# Mutating a nanobody against RecX

The target is the regulatory protein RecX from unclassified Betaproteobacteria.

Target sequence: MLEERKKLKAKAIRLLSRREYSTSNLKKKLLDYGHSFSPEVSLETVESVIDELKSNGWLSDARAVESLINQKISRCGMIKLRVELNKLEVEHELIENYLRKIKSSEYQRAFELLIKRYKHAPIKQKEIISQKNFLMRRGFDFDICKRAVDDRSNQMDEKLLNE

Starting nanobody, numbered sequentially along the chain: EVQLQASGGGLVQAGGSLRLSCAASRSIPGVLIEGWYRQAPGKQRELVASILYDGDTEYPDSVKGRFAISRDNAENTVYLQMNSLKPEDTAVYYCNTALLGGREFWGQGTQVTVSS

All structures and outcomes here are computed predictions, and none comes from a laboratory measurement.

## Trial 1: L32F/Y53R

With L32F in CDR1 and Y53R in CDR2, predicted binding is far weaker than for the starting design, which remains the parent. The binder's Leu32 lies against target Ile13, Leu16, Ser17 and Trp58, while its Tyr53 touches target Ile13 and Trp58 and hydrogen-bonds to Glu52 and Asn56. The variant cannot be placed reliably. Extra bulk or charge may disturb this largely hydrophobic patch, but neither mutation can be blamed alone.

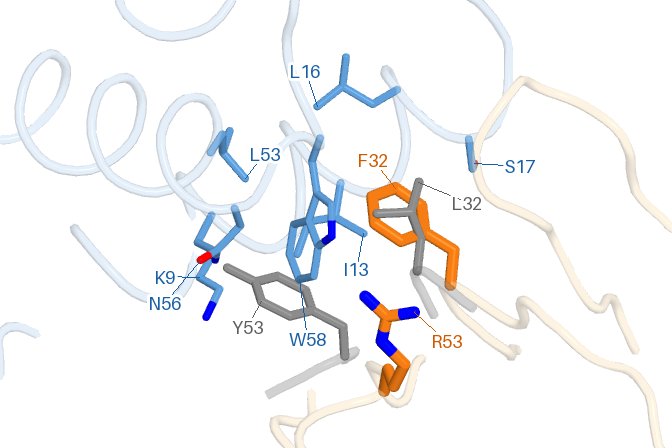
L32F/Y53R near target Ile13, Leu16 and Trp58, with old side chains gray, new ones orange and target residues blue. In every panel, a dashed line is a polar contact in that particular model; the text goes by what most predictions agree on, which may be fewer bonds.

## Trial 2: D54S

D54S in CDR2 leaves predicted affinity about the same and is not kept. Binder Asp54 forms a salt bridge with target Lys9 but sits near the like-charged target Glu52. Serine only grazes target Lys9 and Ile13, and the binder also loses Tyr53's hydrogen bonds and Asp56's salt bridge to Lys9. Relief from repulsion may offset these losses.

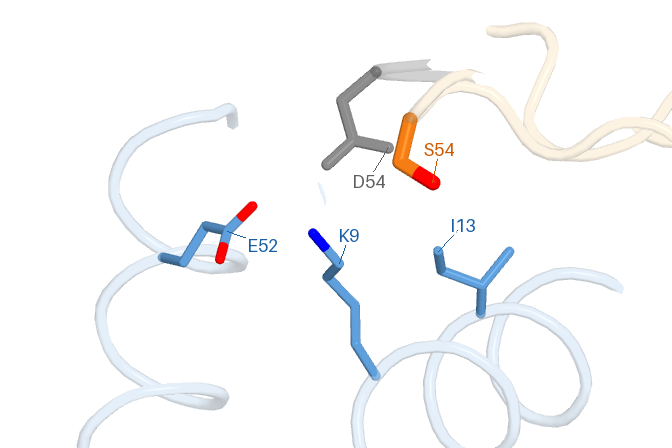
D54S with target Lys9, Ile13 and Glu52.

## Trial 3: G30N/S50M

The G30N/S50M variant is predicted to bind better and becomes the parent. In CDR1, Gly30 scarcely reaches target Trp58, whereas asparagine rests against it. In CDR2, Ser50 has no lasting contact, whereas methionine lies against target Arg14. Binder Ile33 also gains contact with Arg14, and binder Glu58 with target Ala10. The larger side chains plausibly fill empty space, although their contributions cannot be separated.

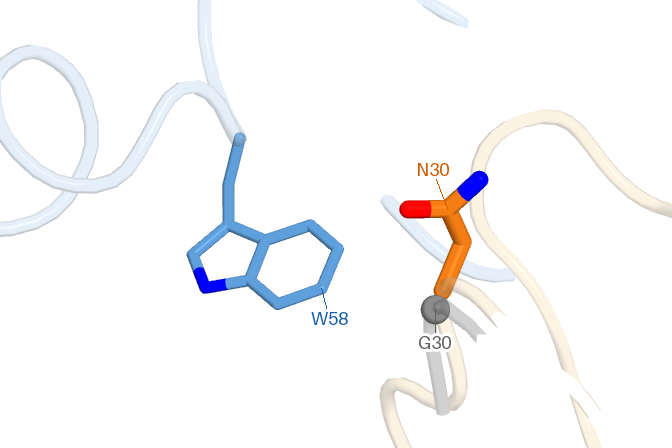
G30N beside target Trp58.

## Trial 4: N30V/L100D

The modelled interface deteriorates sharply with N30V/L100D, and the pair is discarded. In the parent, Asn30 in CDR1 touches target Trp58, and Leu100 in CDR3 meets target Leu16, Glu20 and Trp58. The variant has no dependable binding position. Aspartate would bring negative charge beside both hydrophobic residues and Glu20, a likely penalty, though the valine may contribute.

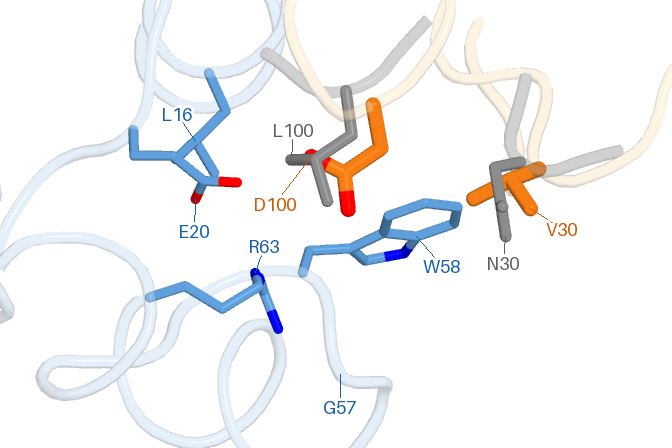
N30V/L100D overlaid on the parent's pose, near target Leu16, Glu20 and Trp58.

## Trial 5: Y53F

Y53F gives a poorer predicted binder, so the parent stands. Phenylalanine preserves the ring's contacts with target Ile13 and Trp58, but the hydrogen bonds to target Glu52 and Asn56 disappear. An aromatic ring here seems to benefit from a hydroxyl that satisfies these polar neighbours.

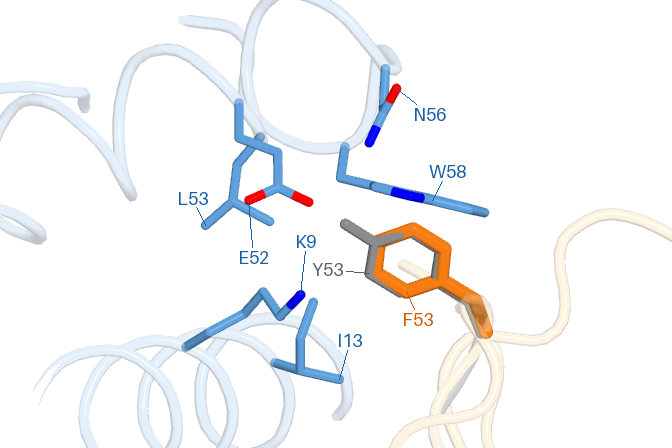
Y53F with target Ile13, Glu52, Asn56 and Trp58.

## Trial 6: G102Y

Predicted affinity is far lower with G102Y, which is dropped. Gly102 in CDR3 makes a backbone-to-backbone hydrogen bond with target Ser17, and the tyrosine variant yields no trustworthy complex. Such a close approach may depend on glycine's small size and flexibility.

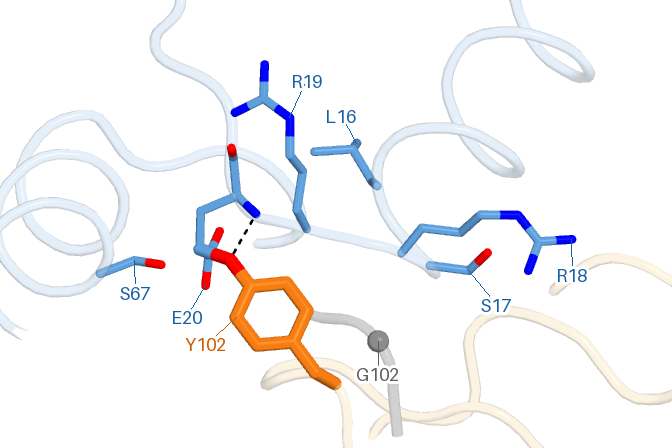
G102Y near target Leu16, Ser17 and Arg18.

## Trial 7: L52Q

L52Q in CDR2 makes little difference to predicted binding, and leucine stays. Binder Leu52 touches target Ala10 and Ile13. Glutamine keeps only Ile13, and binder Glu58 also loses Ala10, suggesting that contact with this alanine matters little.

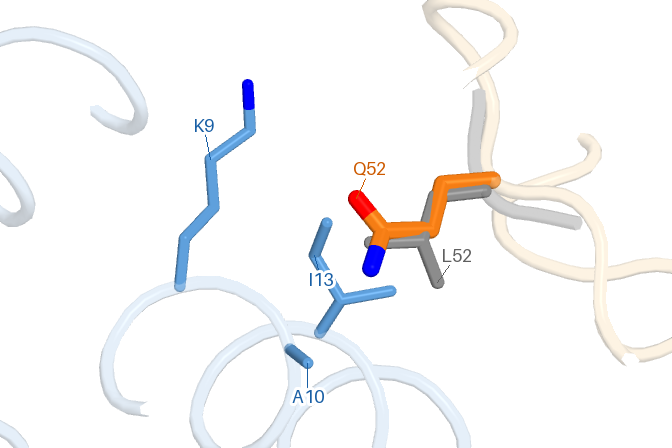
L52Q with target Lys9, Ala10 and Ile13.

## Trial 8: I33V

With I33V in CDR1, predicted binding is stronger, and this variant becomes the parent. Isoleucine touches target Ile13 and Arg14, while the shorter valine keeps only Ile13. Binder Leu47 now reaches target Arg14, binder Met50 reaches target Ala10, and binder Leu52 shifts from Ala10 to target Lys9. Trimming a methyl group may let the neighbouring side chains settle against the target helix.

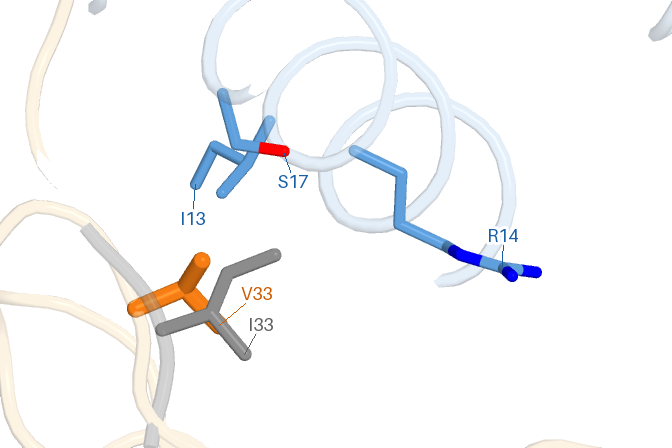
I33V with target Ile13, Arg14 and Ser17.

## Trial 9: Y53W/G101S

Y53W/G101S is predicted to bind far worse and is set aside. The parent's Tyr53 rests on target Ile13, Asn56 and Trp58 and hydrogen-bonds to Glu52, while its Gly101 in CDR3 skims target Leu16, Arg18, Arg19 and Glu20. No reliable pose emerges for the variant. Both mutations add bulk, so either could cause crowding.

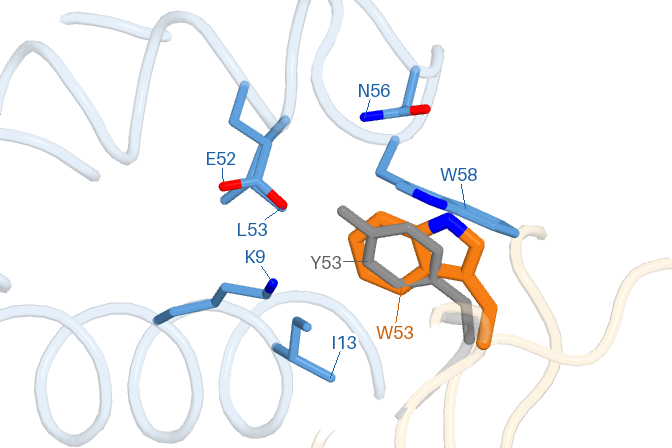
Y53W overlaid on the parent's pose, near target Ile13, Glu52 and Trp58.

## Trial 10: Y53F

On the parent that now carries Val33, Y53F again lowers predicted affinity and is not adopted. The ring still meets target Ile13 and Trp58 but loses the Asn56 contact and the Glu52 hydrogen bond. The repeat supports the inference that the hydroxyl helps when a ring occupies this site.

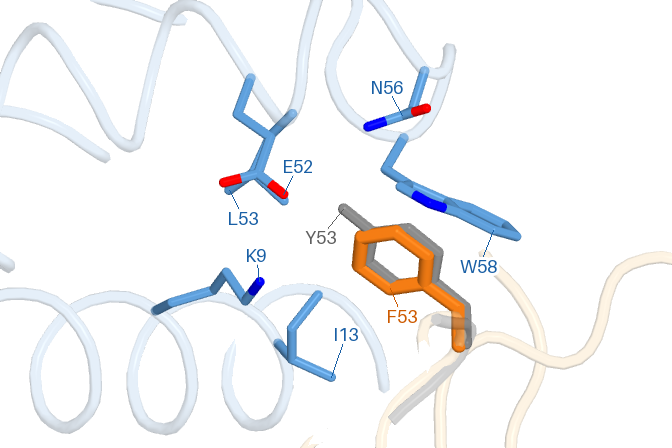
Y53F among target Ile13, Glu52, Asn56 and Trp58.

## Trial 11: D54E

Predicted binding is weaker with D54E, so the binder keeps Asp54. Both acids form a salt bridge with target Lys9 and lie near target Glu52. The contacts therefore do not explain the difference.

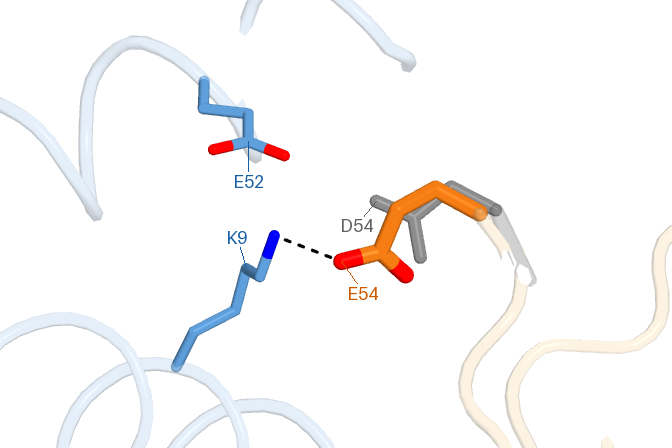
D54E with target Lys9 and Glu52.

## Trial 12: Y53S

Y53S produces a far poorer predicted binder and is rejected. Tyrosine engages target Ile13, Glu52, Asn56 and Trp58, whereas the serine variant cannot be positioned with confidence. Serine is probably too small and polar to cover Ile13 and Trp58.

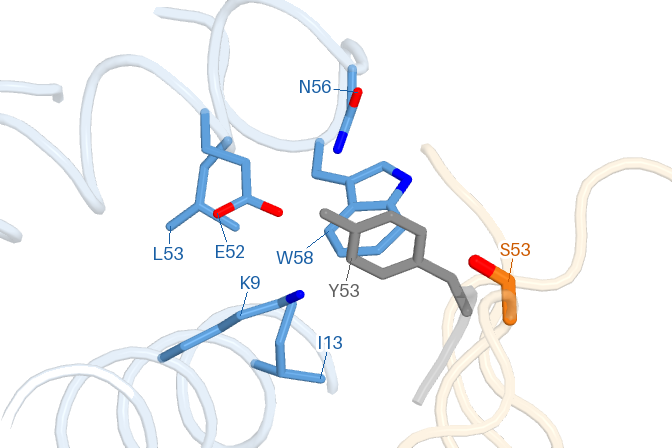
Y53S near target Ile13, Glu52, Asn56 and Trp58.

## Trial 13: Y53L/L100Y

Under Y53L/L100Y the modelled interface deteriorates greatly, and the parent is retained. Binder Tyr53 and Leu100 both lean on target Trp58, and with both replaced the complex becomes uncertain. Leucine may fit poorly at one site, or tyrosine may be too large at the other; this trial cannot tell which.

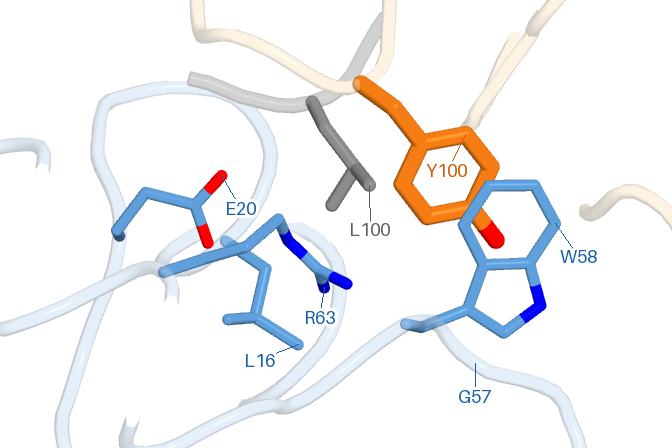
L100Y overlaid on the parent's pose, near target Leu16, Glu20 and Trp58.

## Trial 14: P29S

Predicted affinity is essentially unchanged by P29S, which is not carried forward. Neither proline nor serine at this CDR1 position makes persistent contact with the target, consistent with the neutral result.

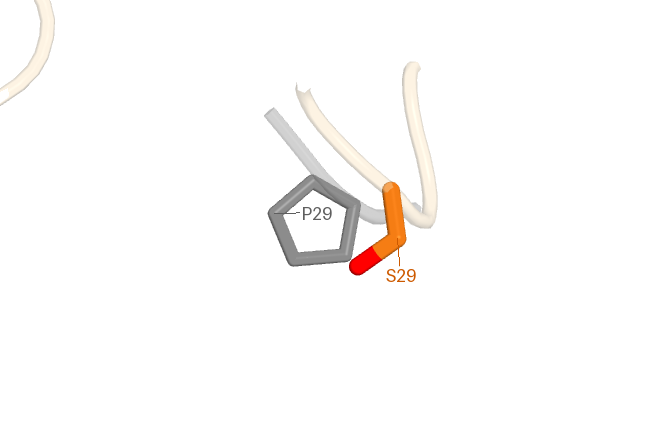
P29S, with no target residue close enough to be drawn.

## Trial 15: Y53V

The modelled interface improves with Y53V, and the variant becomes the parent. Valine keeps the contacts with target Ile13 and Trp58 while giving up Asn56 and the hydrogen bond to Glu52. Binder Val33 gains target Ser17, binder Leu52 regains target Ala10, and binder Glu58 forms a salt bridge with target Arg14. Meanwhile, binder Leu32, Leu47 and Met50 lose target Ile13, Arg14 and Ala10, respectively.

Tyrosine's hydrogen bonding is thus dispensable. Valine may offer the hydrophobic surface that serine lacks while allowing an adjustment that phenylalanine's ring prevents.

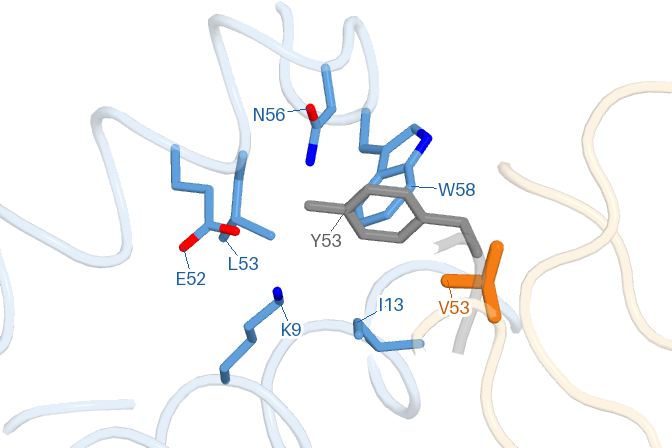
Y53V with target Ile13, Glu52, Asn56 and Trp58.

## Trial 16: R103K

The R103K variant is predicted to bind about as well as the parent, which stays. This CDR3 mutation preserves the positive charge, and neither side chain steadily touches the target.

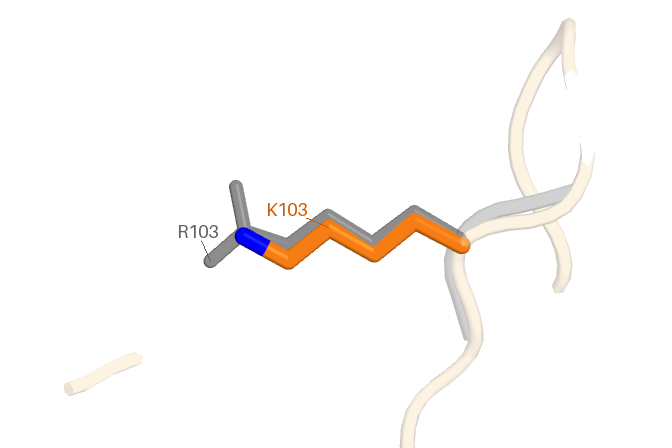
R103K, with no target residue near enough to be shown.

## G30N/I33V/S50M/Y53V and what the target favors

The best design overall carries G30N/I33V/S50M/Y53V. Its predicted binding is far stronger than that of the starting nanobody, and its interface is modelled with confidence.

Final sequence: EVQLQASGGGLVQAGGSLRLSCAASRSIPNVLVEGWYRQAPGKQRELVAMILVDGDTEYPDSVKGRFAISRDNAENTVYLQMNSLKPEDTAVYYCNTALLGGREFWGQGTQVTVSS

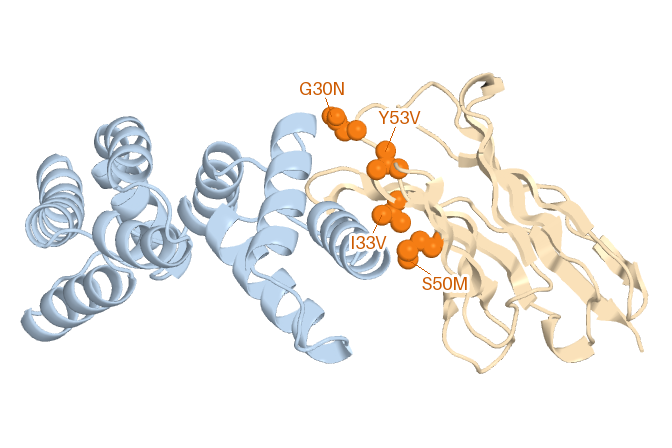
The final complex, with the target pale blue, the binder pale orange and side chains that differ from the start as orange spheres.

The predictions favor aliphatic side chains over the target's Ala10 to Ser17 helical face and the nearby Trp58. Binder Leu32, Val33, Leu52, Val53 and Leu100 supply them, with compact valine the best residue tried at 33 and 53, and glutamine tolerated at 52. Binder Met50 lies against target Arg14, although its benefit is seen only together with Asn30.

Acidic binder residues complement the helix's positive charges, with Asp54 pairing with target Lys9 and Glu58 with target Arg14. At 54, serine does about as well, while glutamate does worse. In CDR3, Gly101 and Gly102 hydrogen-bond to the backbone of target Leu16 and Ser17 and appear best left small.

The predictions disfavor serine or phenylalanine at binder position 53 and tyrosine at 102. Larger residues at 32 or 101, aspartate or tyrosine at 100, and arginine, tryptophan or leucine at 53 also warrant caution, though that evidence comes only from paired mutations.